# Fitting a helical minibinder to a DUF2325 domain

How can a binder cover greasy side chains, satisfy an exposed stretch of backbone and pair with surrounding charges all at once? That was the problem posed by a site on a DUF2325 domain-containing protein from Desulfovibrionaceae. A strand there offered methionine, valine and backbone hydrogen-bonding groups, while the neighbouring helices carried arginine, lysine and glutamate.

The binder was a 92-residue helical miniprotein. Every structure and every shift in binding described here came from computation, not from experiment.

Target sequence: MCVTLIGGMDRLKPEYIAAAKEGGHSLKCISRNERNFMDKIGNPDRVIVFTNKISHEAKRKAMQLARSRNIPIHMVHSCGVSSLRECLRSS

Starting binder sequence: NEEEDAGMSEEDKRMFERAFDRVFDRIYTQQYVEAFDKYGPKYMDAADDKMHKKYPDIKREARKIFKKLRGEGKDKEIEEEFEKKIKKMLGL

Here is the predicted structure of the unmutated complex.
Amino acid sequence: MCVTLIGGMDRLKPEYIAAAKEGGHSLKCISRNERNFMDKIGNPDRVIVFTNKISHEAKRKAMQLARSRNIPIHMVHSCGVSSLRECLRSS
Amino acid sequence: NEEEDAGMSEEDKRMFERAFDRVFDRIYTQQYVEAFDKYGPKYMDAADDKMHKKYPDIKREARKIFKKLRGEGKDKEIEEEFEKKIKKMLGL
């Protein structure tokens, strides 16, 4: 699957991508600090949002875009690599 | 919080974290979607703030449930009991 991850720790980006690849997924990571991330979400098969330290506005916009495009969205409280694996496994 | 992990093996800690994240994040997502669909974007903030504020207490209670059921050999009931407790503590 093509998956867009919004948020998480920038230093973990290589680990996020590797974990997704292990599950057979292509992962696009968008930093929680990205100001114009809405243009970068694209049209993935799934959106995952690590909600830790992400603005309410960013979360609302991600939800609006995913819902309007009929893309499954998952809000995840934790931001660890194991949390990503579990989210991708339980899809 | 770390004292609440006392008496758990590393395997038990990993099992707890996996099971709790799975159940909590499913409910978390459901509450976001419901708030958006029923009330619109501004109510998503309030729902998120409530869940974030309650998260440490919910996790503490879930850990107690895990220890009890794990000790009783009732592993299959853990996620169901997490869901019941999480929903109760969130007023759902």

Each design was made from the running best, initially the starting binder, and compared with it. All mutations were in the binder.

## The start of helix 2 and the target's methionines

The first design carried P41A. Early in binder helix 2, P41 rested against the target's R60. With alanine there, the modelled interaction became much weaker, and the mutation was dropped. The variant could not be placed on the target with confidence, so there were no new contacts to inspect. Proline's ring may have supplied both a compact packing surface and a backbone constraint that held helix 2 in position.

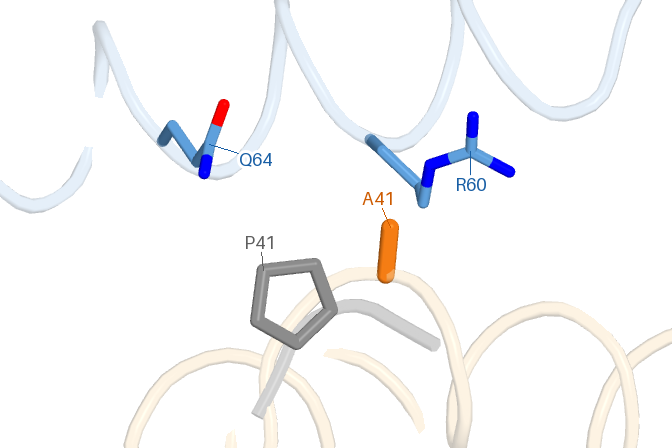
P41A laid onto the earlier design's pose, with the old side chain in gray, the new one in orange, and target R60 and Q64 in blue. Dashes in these pictures mark polar contacts in a single prediction; the description keeps to bonds found in a majority of the models.

The next design combined Y32L and E79D. Y32, on helix 1, lay against target K59, M63 and M75, while E79, on helix 3, had no lasting contact with the target. The modelled interaction grew much stronger, and this became the running best.

L32 touched only M75, and D79 still had no steady partner. Elsewhere, binder D21 gained a hydrogen bond to target S83, and binder M44 reached target K59. Leucine may have let the helices settle better than tyrosine did, although neither mutation was tested alone.

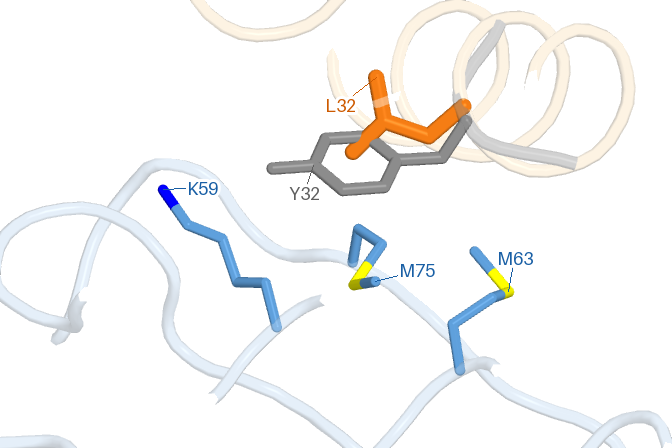
Y32L beside target K59, M63 and M75.

## The strand edge and the flanking helices

D25Y changed a helix 1 aspartate that sat against target V76 and hydrogen-bonded to the backbone of H77. The result was a far weaker modelled interaction, so aspartate stayed. Y25 lay against target H74 instead, the binder shifted, and its R18 and R22 lost contacts with target E86. The bulky ring probably could not fit where a short polar side chain had reached the backbone.

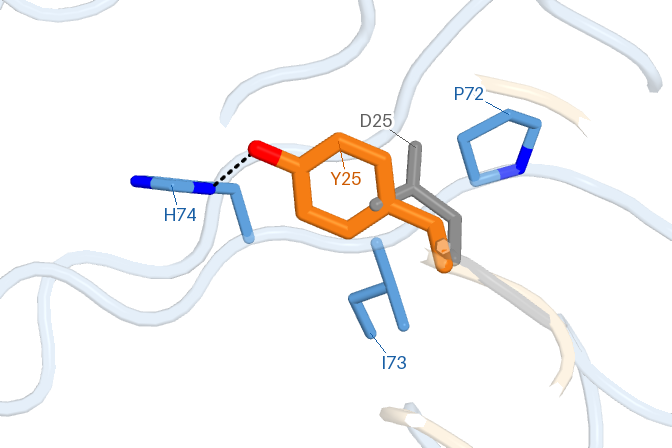
D25Y near target P72, I73 and H74, with the old binder laid onto the new pose.

P41H put histidine in place of the proline that leaned on target R60. The modelled interaction weakened sharply, and the running best was unchanged. No reliable binding arrangement emerged. Since both a small and a large replacement had fared badly, the likely requirement was proline's particular geometry more than a certain side-chain volume.

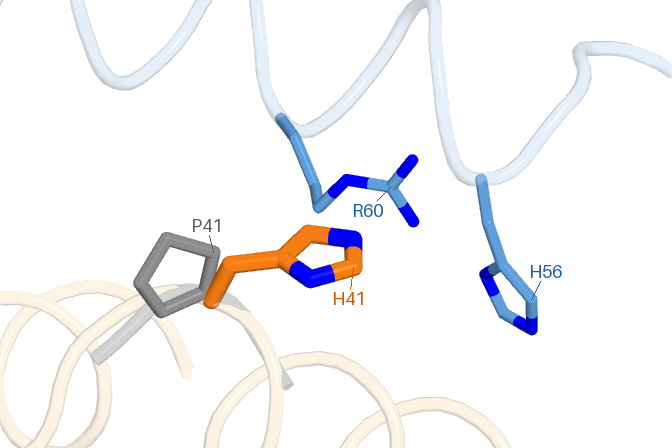
P41H laid onto the earlier design's pose, beside target H56 and R60.

R18N and T29V came together. Binder R18 formed a salt bridge with target E86, though it also sat near the positive charge of R89, and binder T29 hydrogen-bonded to the backbone of target M75. This pair made the modelled interaction much weaker and was discarded.

The binder's position was too uncertain to read contacts from. Asparagine cannot form a salt bridge, and valine resembles threonine in shape but lacks its hydroxyl. Either loss, or both, could have been responsible.

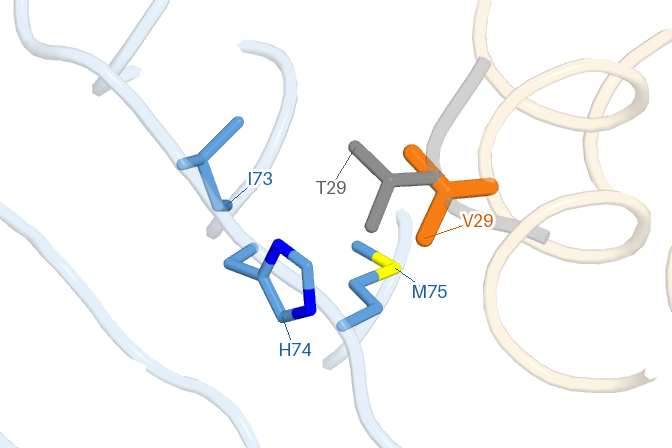
T29V with target I73, H74 and M75.

D25N swapped a carboxylate for an amide at the residue touching target V76 and the H77 backbone. The modelled interaction became stronger, and N25 was carried forward. Asparagine made the same contacts as aspartate, so these alone did not explain the gain. Plausibly, a neutral group was cheaper to pull out of water beside a valine, while still able to hydrogen-bond.

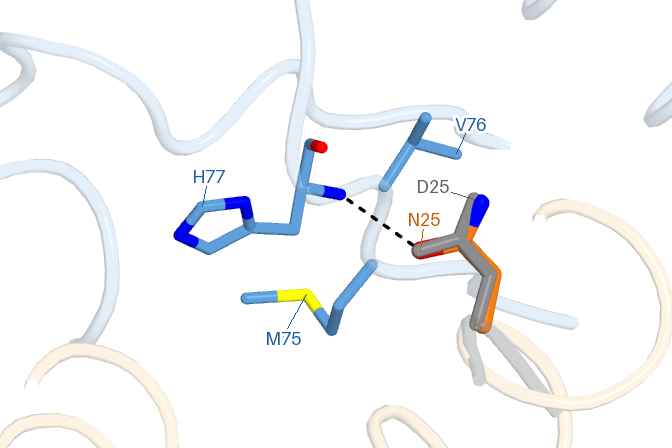
D25N alongside target M75, V76 and H77.

## The hydrophobic middle and its borders

F36Y added a hydroxyl to a helix 1 ring that lay across target M63, Q64 and R67. The modelled interaction stayed about the same, and phenylalanine was retained. Tyrosine covered the same residues, and binder H52 picked up a contact with target H77. The ring that both amino acids share seemed to be doing the work, with the hydroxyl adding little.

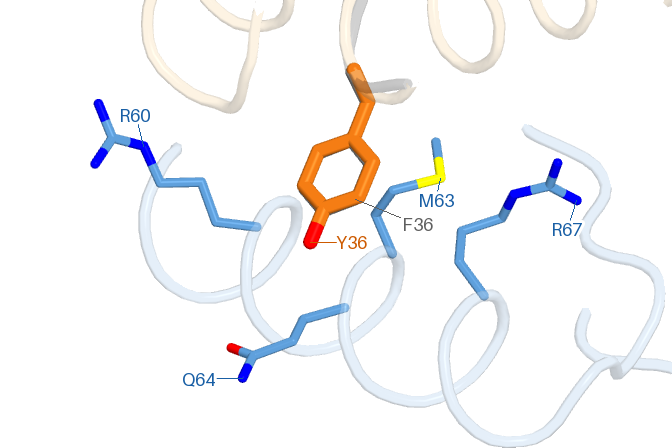
F36Y among target R60, M63, Q64 and R67.

With N25L, a hydrocarbon side chain of similar size replaced the amide that met target V76 and bonded to the H77 backbone. A much weaker modelled interaction followed, and asparagine remained.

Leucine still touched V76 but could not make the hydrogen bond. Binder R22 also lost its salt bridge to target E86, and new contacts from binder D21 and H52 did not compensate. Covering a polar backbone group without giving it a partner was probably costly.

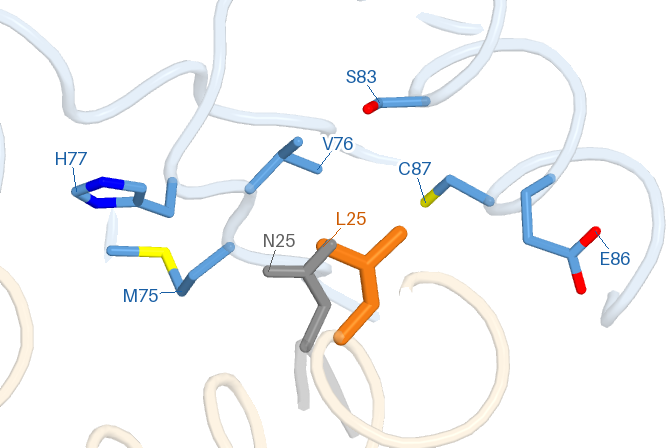
N25L with target M75, V76, H77, S83, E86 and C87.

L32F brought an aromatic ring back to the position where leucine touched target M75. There was little change in the modelled interaction, so L32 stayed. Phenylalanine reached M63 as well as M75, while binder D48 lost its packing against target K59. A ring was evidently tolerated here. If the original tyrosine had been a liability, its hydroxyl was a likelier cause than its ring.

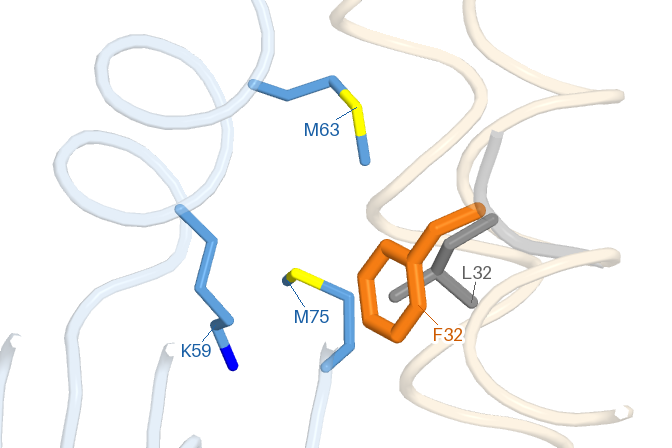
L32F next to target K59, M63 and M75.

M44W enlarged a helix 2 residue nestled against target K59, R60 and M63. The modelled interaction came out far weaker, and methionine was kept. Tryptophan preserved those contacts and added target M75, and binder D48 gained a hydrogen bond to target H56, so the contacts did not account for the loss. One possibility was that a rigid indole strained a space that flexible methionine filled comfortably.

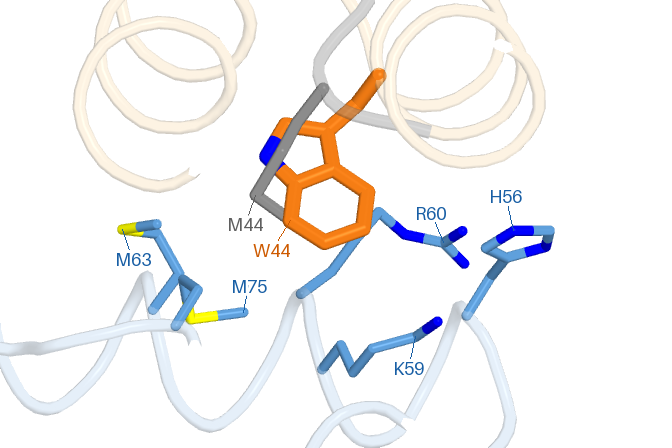
M44W amid target H56, K59, R60, M63 and M75.

## Polar contacts at the target's M75 and R60

T29Y replaced the threonine that hydrogen-bonded to the backbone of target M75. It greatly weakened the modelled interaction and was not adopted. Tyrosine bonded to the backbone of target I73 instead and lay against H74 and M75. The binder moved, and its R22 lost hold of target E86. A hydroxyl carried so much farther from the helix probably could not meet the strand without displacing other contacts.

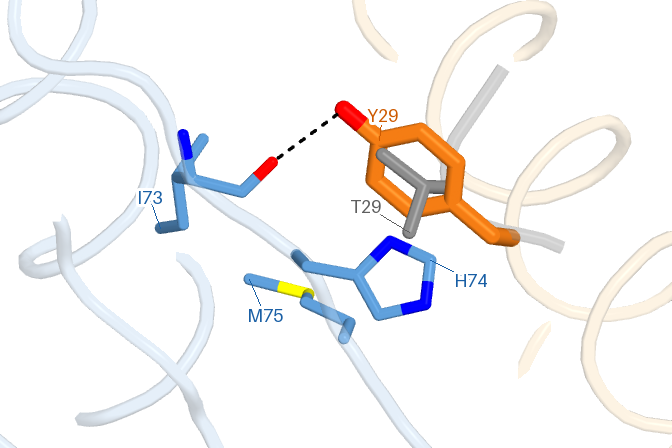
T29Y by target I73, H74 and M75.

Another design paired T29S with F36Q, altering both the hydrogen bond to the target's M75 backbone and the ring over its M63, Q64 and R67. The modelled interaction was much weaker, and neither mutation was kept.

The binder took up a different pose, in which S29 hydrogen-bonded to target K59 and Q36 to target H74 and the M75 backbone. Losing threonine's methyl, the aromatic ring, or both may have undermined the original arrangement. New hydrogen bonds were no guarantee of a better fit.

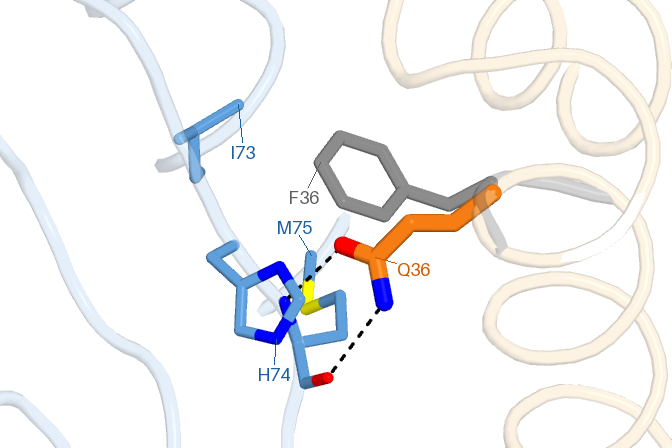
F36Q near target I73, H74 and M75, with the old binder laid onto the new pose.

D45H changed a helix 2 aspartate that touched target H56 and formed a salt bridge with R60. Here the modelled interaction weakened substantially, leaving D45 in place. The variant had no dependable docked position. Histidine is larger and mostly uncharged at neutral pH, so it likely failed to complement this positively charged stretch of the target.

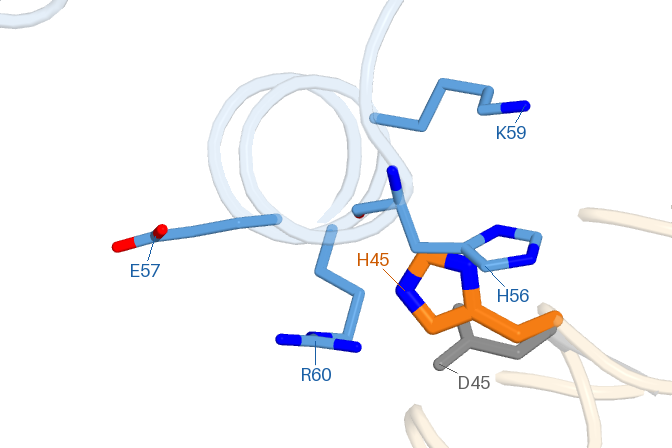
D45H laid onto the earlier design's pose, with target H56, E57, K59 and R60.

## Packing along the strand, from target H77 to I73

F24Q exchanged a helix 1 ring that rested on target H77 for a flexible amide. The modelled interaction got weaker, and F24 was retained. Glutamine only grazed H77. A broad, flat side chain presumably offered the histidine a better surface to lie against.

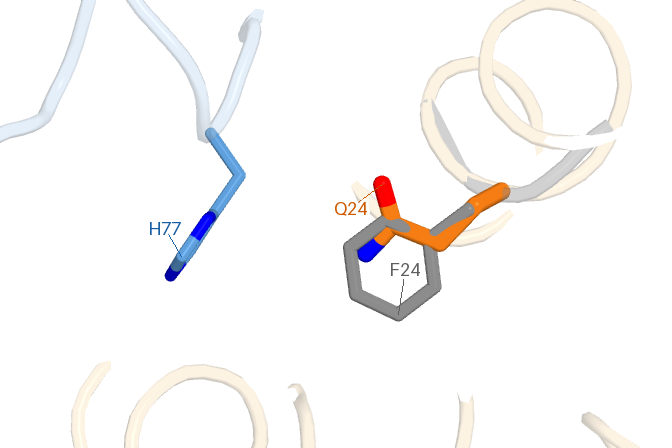
F24Q opposite target H77.

Y28L replaced a tyrosine that hydrogen-bonded to target T51 and pressed against T51, M75, V76 and H77. The modelled interaction strengthened, making this design the running best.

Leucine kept only the M75 and H77 contacts, but on binder helix 2, H52 now touched target H77 and Y55 hydrogen-bonded to target S78. The smaller side chain may have allowed helix 2 to sit better against that loop, outweighing the lost bond to T51.

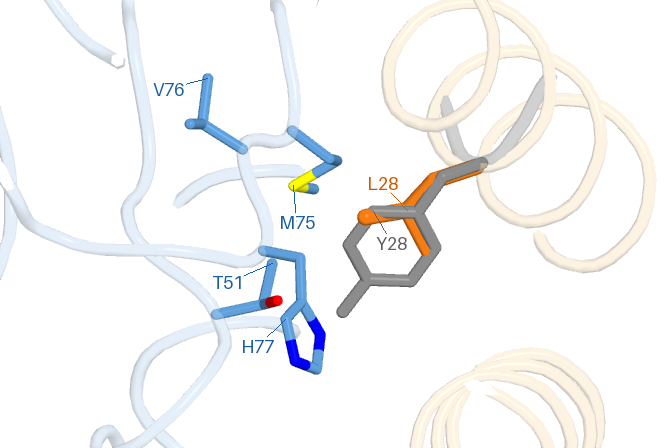
Y28L with target T51, M75, V76 and H77.

V33I and I65V were made together. Binder V33 touched target M63, whereas I65, on helix 2, had no consistent target contact. The modelled interaction was essentially unchanged, and the pair was not carried forward. I33 reached target I73 as well as M63, and V65 remained without a steady partner. The extra packing may have been worth little, or the two mutations may have offset each other.

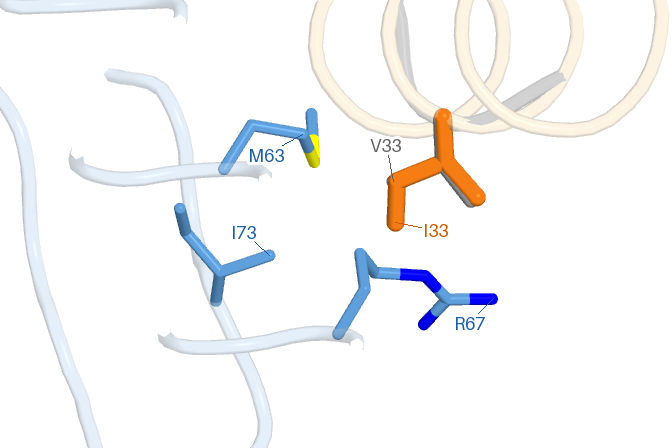
V33I beside target M63, R67 and I73.

## The interface as a whole

The best design overall carried D25N, Y28L, Y32L and E79D. Its modelled interaction was much stronger than that of the starting binder, and its interface was predicted with confidence.

Final binder sequence: NEEEDAGMSEEDKRMFERAFDRVFNRILTQQLVEAFDKYGPKYMDAADDKMHKKYPDIKREARKIFKKLRGEGKDKEIDEEFEKKIKKMLGL

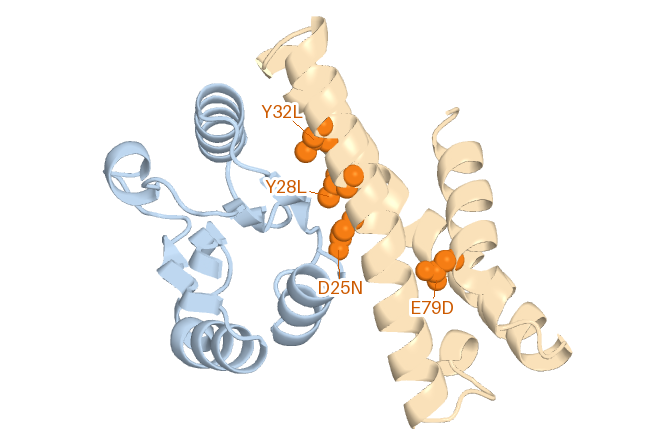
The whole final complex, with the target in pale blue, the binder in pale orange, and side chains that differ from the start as orange spheres.

Along the target's strand, the predictions favored short polar side chains that reached its backbone: asparagine at binder position 25 for H77, and threonine at 29 for M75. Around these they favored nonpolar packing, with leucine at 28, leucine or phenylalanine at 32, phenylalanine at 24 and an aromatic ring at 36.

Against the target helix bearing R60, the preferred binder residues were proline at 41, flexible methionine at 44 and negatively charged aspartate at 45. On the opposite flank, the best design kept salt bridges from R18 and R22 to target E86, though neither arginine was tested alone.

The predictions argued against tyrosine at 25 or 29, leucine at 25, tryptophan at 44, and giving up P41 or the charge at 45. Overall, they favored side chains that suited the available space and kept the target's backbone hydrogen-bonded, even when a larger residue could touch more of the surface.